Mutations at the interface between a minibinder and a DUF1636 protein

The target is a DUF1636 domain-containing protein from Alphaproteobacteria: MSLYLQICQSCLPVEDKTLPDDAAFMNLQAALQTAGFEARIVSAPCLGVCSAPTSLTLQSEKRASYIFKDIDLKRDQADIIATCRLYLDSDNGWIEDARECGRLRHLLHAKIPAI

The starting design is a minibinder of 65 residues: SLRYVRLYAGSVAADNPKDYEKALRKFLKIAKEMAPGLSEKELIEIFREIYEFNQKNPPYDWVND

Co-folded model of the target and the binder:
């Protein structure tokens, strides 16, 4: 039902971090709303993906979770949206064919089974 | 929370696919602080489940689709 996106920039230098009111965050939230997702961007503790910041996590109730690395919030918005759609279209969250995920196809860090 | 502990377990397992004992020690060090209400035994069970899953389902399968 609800989609949770967790974005972590903890390992970036402060000057490289995208601020919460930055256009990149605002545009992503707007794109999620325009796509019709019930989505929340939430803060998360560091998950240890420091060699390839920024990290993005997809979670939803009763679905698997994904952690992506090396996300560029400004460049990757269309691919994030396409990935979210495939994620929510799947009953269990598993994306069987990632070719439509664009750049995110190459950025998968971890898969976590549903609870 | 349990959700964060499971996410961290997945991240650690992905970073340490060849050395279970090293991965478990790394996980436990932080996971005890994340979820002080869970016993060490419970944390080990969670990590083993997720580590074994990642061994059977490596994340790079997306590239070879």
């Amino acid at each position: 039902m609800s989609l949770y996106l967790q974005i972590c920039q903890s390992c970036l230098p402060v000057e490289d971090k995208t601020l919460p009111d930055d256009a990149a965050f605002m545009n992503l939230q707007a794109a999620l709303q325009t796509a019709g997702f019930e989505a929340r961007i939430v803060s998360a503790p560091c998950l240890g993906v420091c060699s390839a910041p920024t990290s993005l996590t997809l979670q939803s109730e009763k679905r698997a979770s994904y952690i992506f690395k090396d996300i560029d919030l400004k460049r990757d918005q269309a691919d994030i949206i396409a990935t979210c759609r495939l994620y929510l279209d799947s009953d269990n969250g598993w994306i069987e064919d990632a070719r439509e995920c664009g750049r995110l196809r190459h950025l998968l860090h971890a898969k976590i089974p549903a609870i | 929370s349990l959700r964060y502990v499971r996410l961290y377990a997945g991240s650690v397992a992905a970073d340490n696919p060849k050395d279970y004992e090293k991965a478990l020690r790394k996980f436990l060090k932080i996971a005890k602080e994340m979820a002080p209400g869970l016993s060490e035994k419970e944390l080990i069970e969670i990590f083993r489940e997720i580590y074994e899953f990642n061994q059977k389902n490596p994340p790079y399968d997306w590239v070879n689709d």

The site spans strands, loops and a helical stretch of the target. The binder's first helix lies across target L47 and reaches the C-terminal residues P113 to I115, while F53 in its third helix rests against target W94, K111 and P113. A loop then leads into the fourth helix, where binder P59 meets target L108 and H109, and binder W62 sits in a largely hydrophobic pocket lined by Y66, F68, I95, A98, C101, L104, R105 and L108. None of these binders has been made or assayed, and all structures and binding effects are predictions.

In the first round, D61->Q leaves predicted binding to the target unchanged. This fourth-helix position only grazes target K111 as either aspartate or glutamine, so the negative charge appears to gain little from the nearby lysine. The starting design is retained.

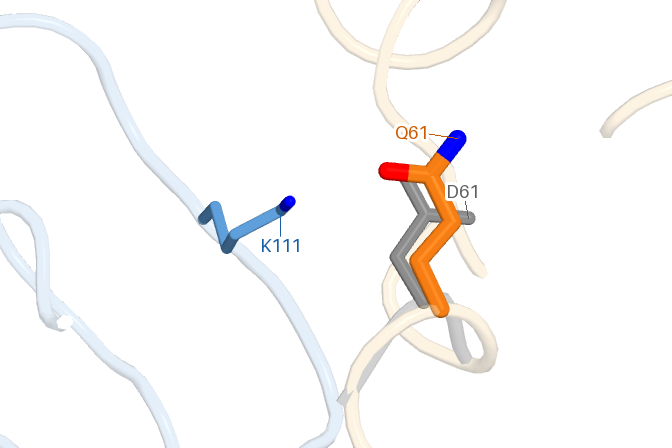
D61->Q beside target K111, with the old side chain in gray, the new one in orange and the target in blue. Each close-up shows one of several predicted models, with close polar atoms joined by dashes; a bond that most other predictions lack is treated as absent in the text.

Once V63->A is made, the modelled interaction is preserved as in the starting design. Valine in the fourth helix leans on target H106, whereas alanine only brushes R105 and H106. The valine contact therefore seems to be worth little, and the mutation is not kept.

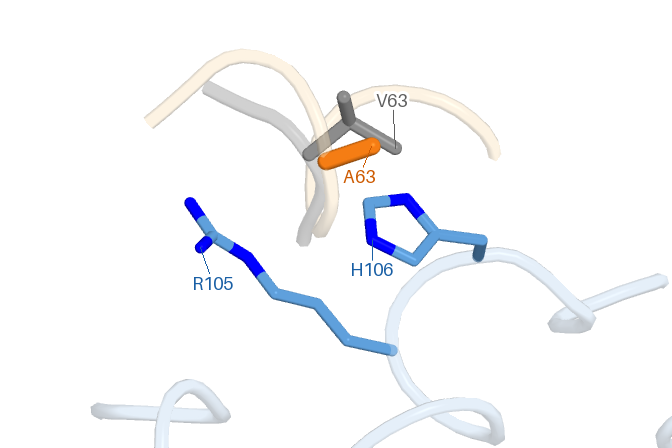
V63->A with target R105 and H106.

Should R3->M be made, recognition of the target is expected to continue unaltered. Arginine, near the start of the first helix, skims target Q59, S60 and E61. Methionine settles more closely against Q59, but without evident benefit, and arginine stays.

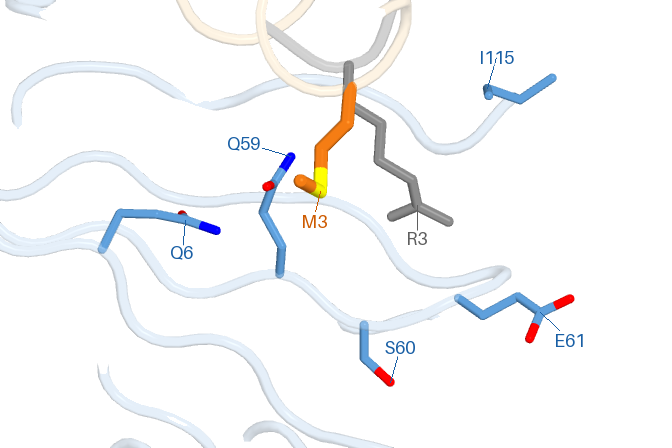
R3->M with target Q6, Q59, S60, E61 and I115.

The paired mutation P59->A/V63->E strengthens predicted binding and gives the best design so far. Alanine keeps proline's contacts with target L108 and H109, while glutamate still lies against target H106 and now hydrogen-bonds to it. Binder L7 loses contact with target T57, and binder N57 its backbone bond to target K111. A polar partner for the histidine is a plausible source of the gain, but neither mutation is tested alone.

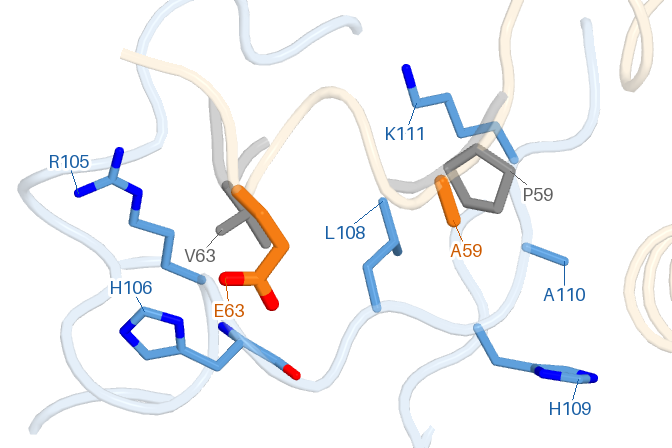
P59->A/V63->E with target R105, H106 and L108 to K111.

Once Y60->S is added, the computed interaction is strengthened, and serine is carried forward. Neither side chain at this fourth-helix position makes lasting contact with the target. However, backbone hydrogen bonds appear from binder N57 and P58 to target K111, and from binder N64 to target R105, suggesting that the smaller residue lets the surrounding chain settle against the site.

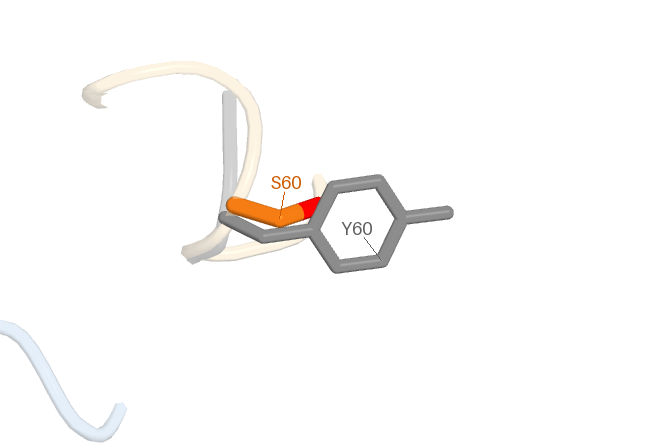
Y60->S, with no target residue near enough to be drawn.

Should P58->F be made, recognition is predicted to deteriorate sharply. The backbone of this loop proline hydrogen-bonds to target K111, whereas phenylalanine only grazes H109 and K111. Despite some new packing elsewhere, binder A59 leaves target L108 and binder W62 loses its backbone bond to target R105. The rigid proline ring may be what positions the fourth helix, and it is retained.

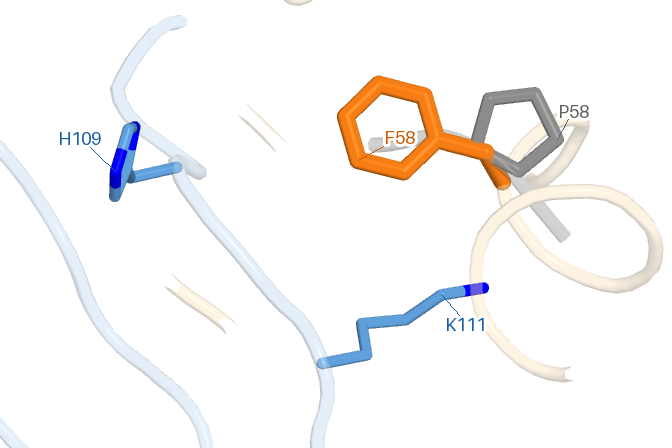
P58->F with target H109 and K111.

Y8->I/P58->W greatly weakens predicted binding and is set aside. In the first helix, isoleucine touches target L47 as tyrosine does. In the loop, tryptophan gains packing against target L108 and H109 but gives up the backbone bond to K111, and binder A59 and W62 suffer the same losses as in the previous round. The resemblance points to removal of the proline, although a cost at position 8 cannot be excluded.

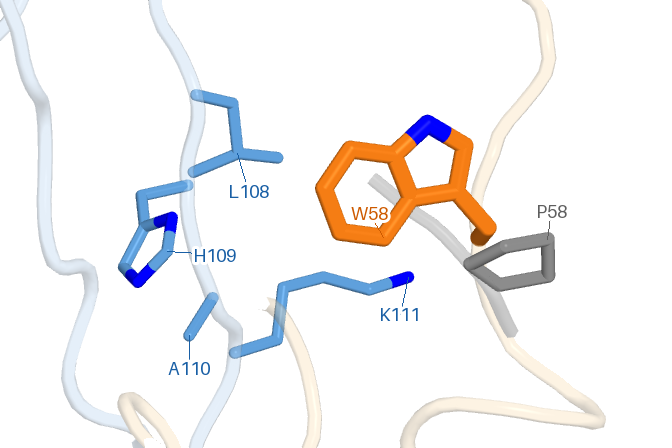
P58->W with target L108, H109, A110 and K111.

Once A59->M is made, the modelled interaction is severely undermined. Methionine keeps alanine's contacts with target L108 and H109 and extends to A110, but hydrogen bonds are lost from binder N54 to the target K111 backbone and from binder E63 to target H106. The longer side chain probably displaces its neighbours in a tight space, and alanine stays.

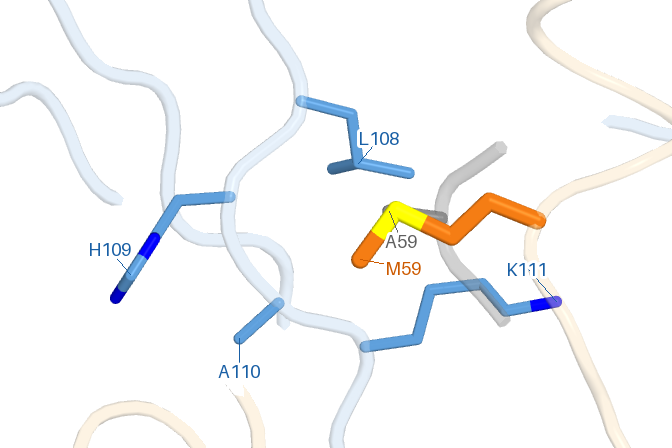
A59->M with target L108, H109, A110 and K111.

Should W62->F be made, recognition is expected to deteriorate. Phenylalanine touches the same pocket residues, including target Y66, F68 and I95, yet the backbone at binder positions 62 and 64 no longer bonds to target R105, nor that of binder P58 to target K111. The larger indole of tryptophan, which is kept, may fill the pocket in a way that holds the backbone in register.

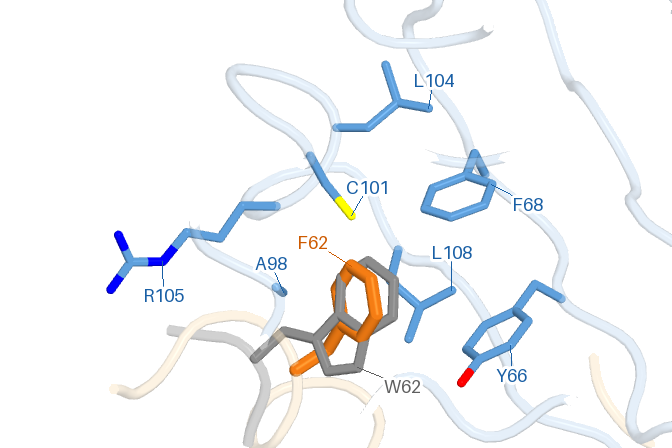
W62->F among target Y66, F68, A98, C101, L104, R105 and L108.

S11->A/F53->L weakens predicted binding and is not adopted. In the first helix, alanine retains the backbone bond to target H109 but loses serine's packing against L47 and its side-chain hydrogen bonds to H109 and the L47 backbone. In the third helix, leucine reaches target P113 but no longer W94 or K111. Binder R6 also releases the backbone of target P113 and A114. Each mutation removes contacts, so the cost cannot be assigned to either alone.

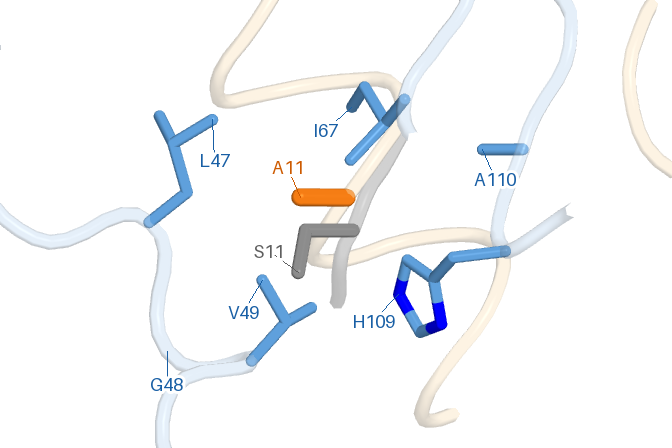
S11->A with target L47, G48, V49, I67, H109 and A110.

Once R3->Y is made, the computed interaction remains as in the best design so far. Tyrosine keeps arginine's contact with target Q59 and adds I115, while binder L7 parts from target Q59 and binder N57 loses its backbone bond to target K111. Together with the methionine result, this suggests a tolerant position, and arginine remains.

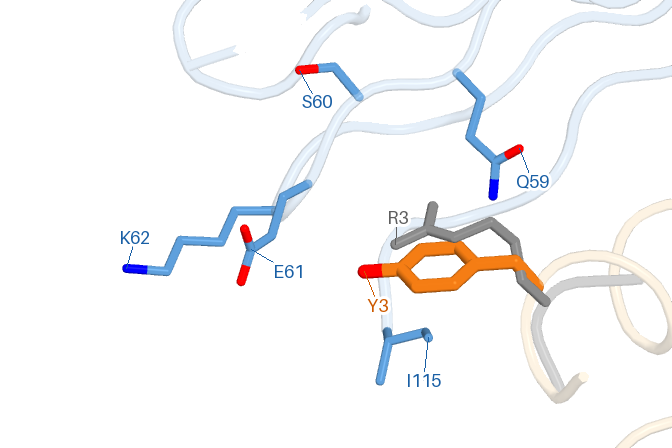
R3->Y with target Q59 to K62 and I115.

Should S60->E/D61->K be made, predicted recognition deteriorates, so the pair is discarded. Binder position 60 stays clear of the target, and position 61 loses its glancing contact with target K111. Although binder W62 gains a hydrogen bond to the target I95 backbone, binder N54, N57 and P58 all lose theirs to K111. Repulsion between the new lysine and target K111 could contribute, but its effect is not separated from that of the glutamate.

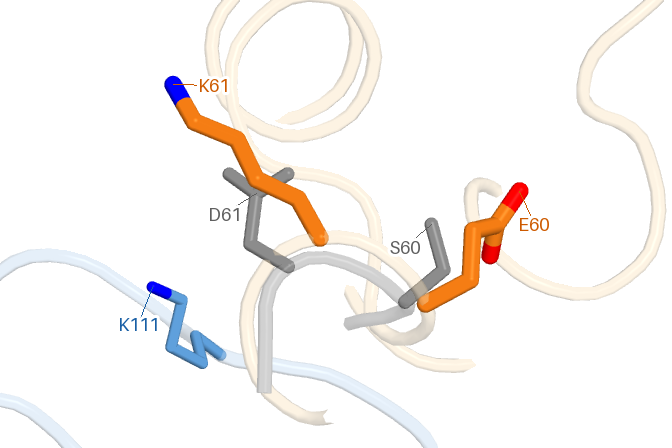
S60->E/D61->K with target K111.

A59->Q greatly weakens predicted binding. Glutamine extends alanine's packing to target A110 and hydrogen-bonds to the H109 backbone, but binder N54, E63 and N64 lose their bonds to target K111, H106 and R105, respectively. Since a polar and a nonpolar long side chain fare similarly here, size is the likelier difficulty, and alanine is again retained.

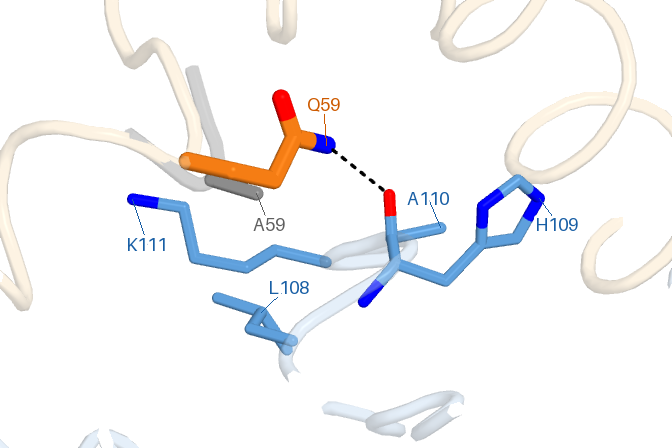
A59->Q with target L108, H109, A110 and K111.

Once Y4->L is made, the modelled interaction is preserved. Tyrosine in the first helix covers target Q6, A44 and P45, whereas leucine meets only P45. The broader reach of the ring seems dispensable, but the mutation offers no gain and is not carried forward.

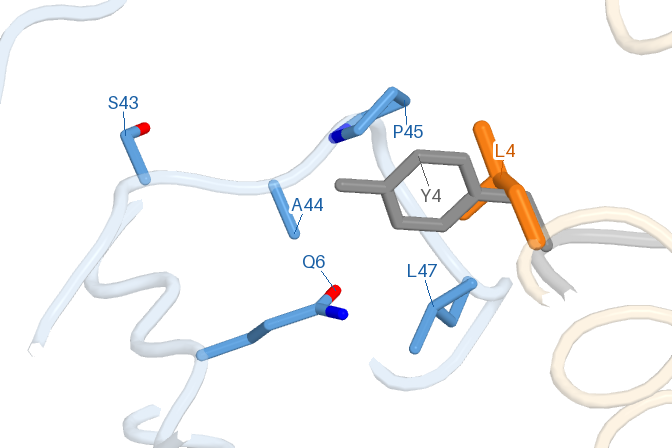
Y4->L with target Q6, S43, A44, P45 and L47.

Should L7->Q be made, recognition is predicted to improve, and this becomes the best design so far. Leucine in the first helix lies against target L47, Q59, I67 and I112; of these, glutamine keeps only L47, but it adds a hydrogen bond to target Q6. Binder I50 now meets target P113 and binder N57 meets target W94, while binder N54 and N57 lose their bonds to target K111. Pairing with the amide of Q6, perhaps helped by these shifts, appears to outweigh the lost packing.

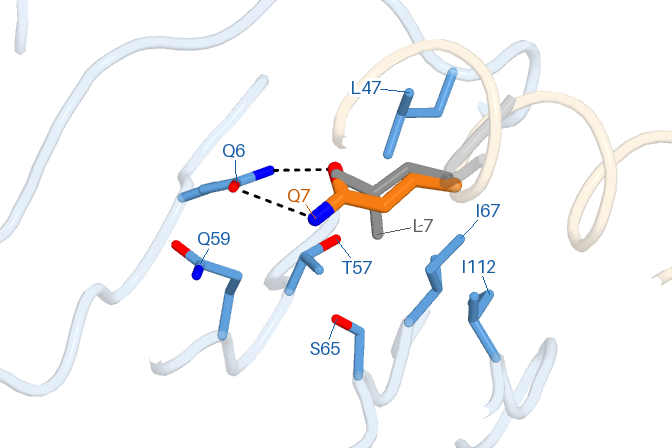
L7->Q among target Q6, L47, T57, Q59, S65, I67 and I112.

N57->V greatly weakens predicted binding and is rejected. Asparagine in the loop rests against target W94, whereas valine contacts K111 instead. Binder P58 and E63 lose their backbone bonds to target K111 and R105, and binder A59 leaves target H109. Asparagine readily adopts backbone conformations that a beta-branched residue disfavours, so valine may distort the approach to the fourth helix.

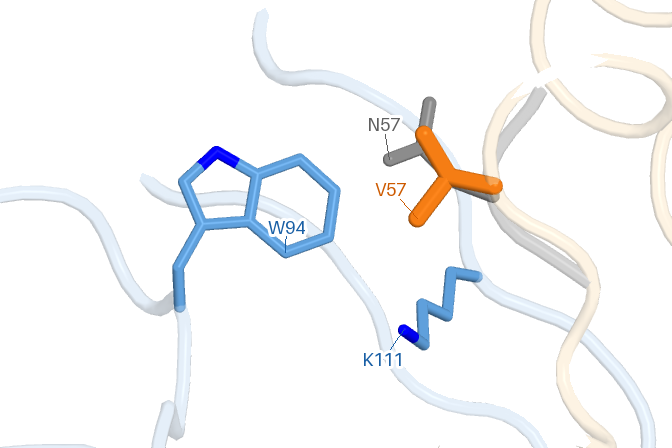
N57->V with target W94 and K111.

Once W62->E is made, the computed interaction is severely undermined. Glutamate keeps none of tryptophan's pocket contacts and finds no stable replacement. Binder N57 also leaves target W94, and the backbone bonds of binder P58 and E63 disappear. A carboxylate is costly to bury among nonpolar groups, which probably explains the vacated pocket, and tryptophan stays.

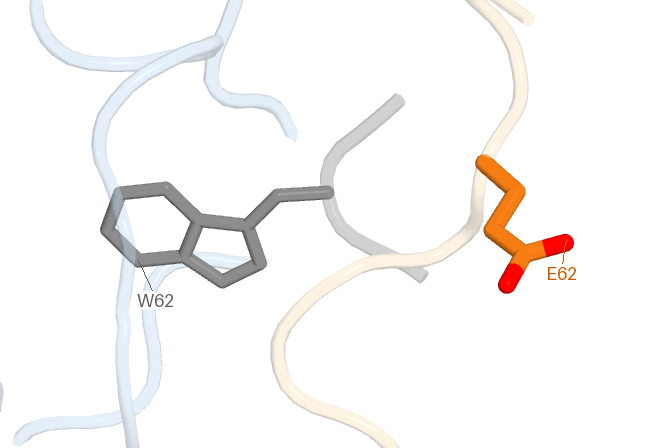
W62->E, with the old binder superimposed on the new pose and no target residue near enough to be drawn.

Should E49->M be made, recognition is expected to continue unaltered. Glutamate in the third helix only skims target P113, and methionine has no persistent partner. Binder R6 loses its bond to the target A114 backbone and binder S11 its packing against target L47, though the contacts do not explain why this carries no clear cost. Glutamate is retained.

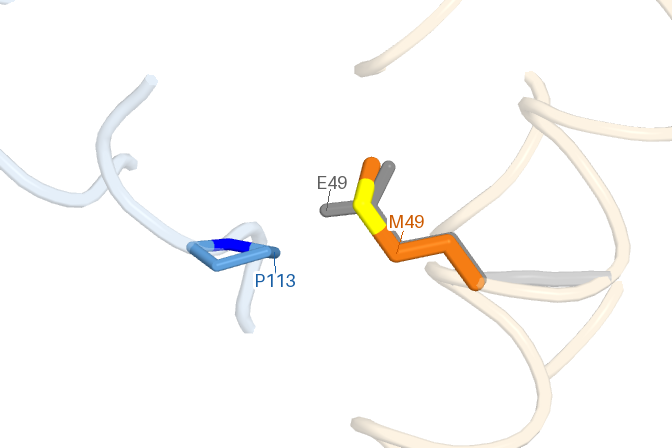
E49->M with target P113.

R6->K weakens predicted binding and is not kept. Both residues reach from the first helix to lie against target I115, but only arginine hydrogen-bonds to the backbone of P113 and A114. A new contact between binder R3 and target I115 does not compensate. Because the charge is conserved, the difference probably lies in the broad guanidinium group, which can bridge neighbouring carbonyls.

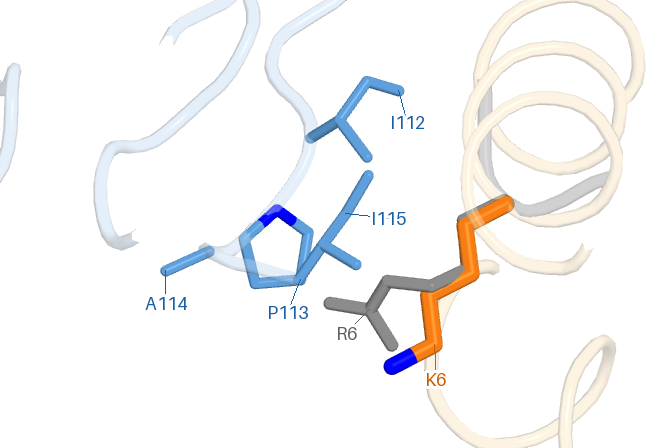
R6->K with target I112, P113, A114 and I115.

The best design overall carries L7->Q/P59->A/Y60->S/V63->E and is predicted to bind far better than the starting design: SLRYVRQYAGSVAADNPKDYEKALRKFLKIAKEMAPGLSEKELIEIFREIYEFNQKNPASDWEND

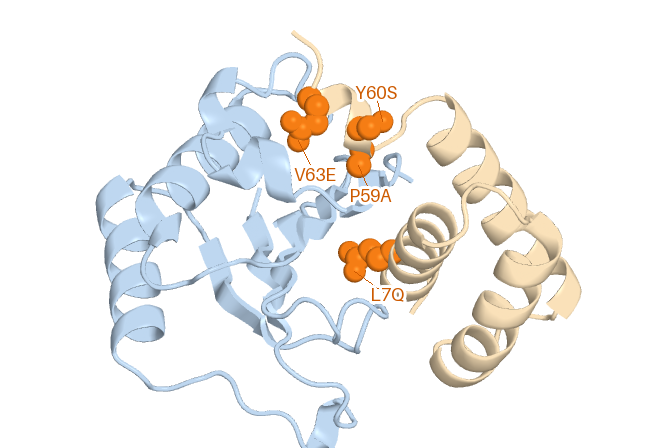
The whole final complex, with the target in pale blue, the binder in pale orange and the side chains that differ from the start as orange spheres.

Taken together, the predictions favour a binder that places tryptophan at position 62, in the pocket around target Y66, F68 and I95, where phenylalanine does less well and glutamate far less well. They also favour asparagine at 57 and proline at 58 in the preceding loop, followed by a compact alanine at 59 and serine rather than tyrosine at 60. Glutamate at 63 supplies a partner for target H106, though its benefit is seen only together with the alanine.

Along the first helix, the predictions favour specific hydrogen bonds: arginine at 6 for the target's C-terminal backbone and glutamine at 7 for target Q6. Serine at 11 and the third helix's phenylalanine at 53 are best kept, on the evidence of their joint replacement. Binder positions 3, 4 and 49 tolerate the substitutions tried, as does 61 when given glutamine. The changes to avoid are valine at 57, aromatic rings at 58, long side chains at 59 and the combination of glutamate at 60 with lysine at 61, each of which costs modelled hydrogen bonds to target K111, even where the new side chain gains contacts of its own.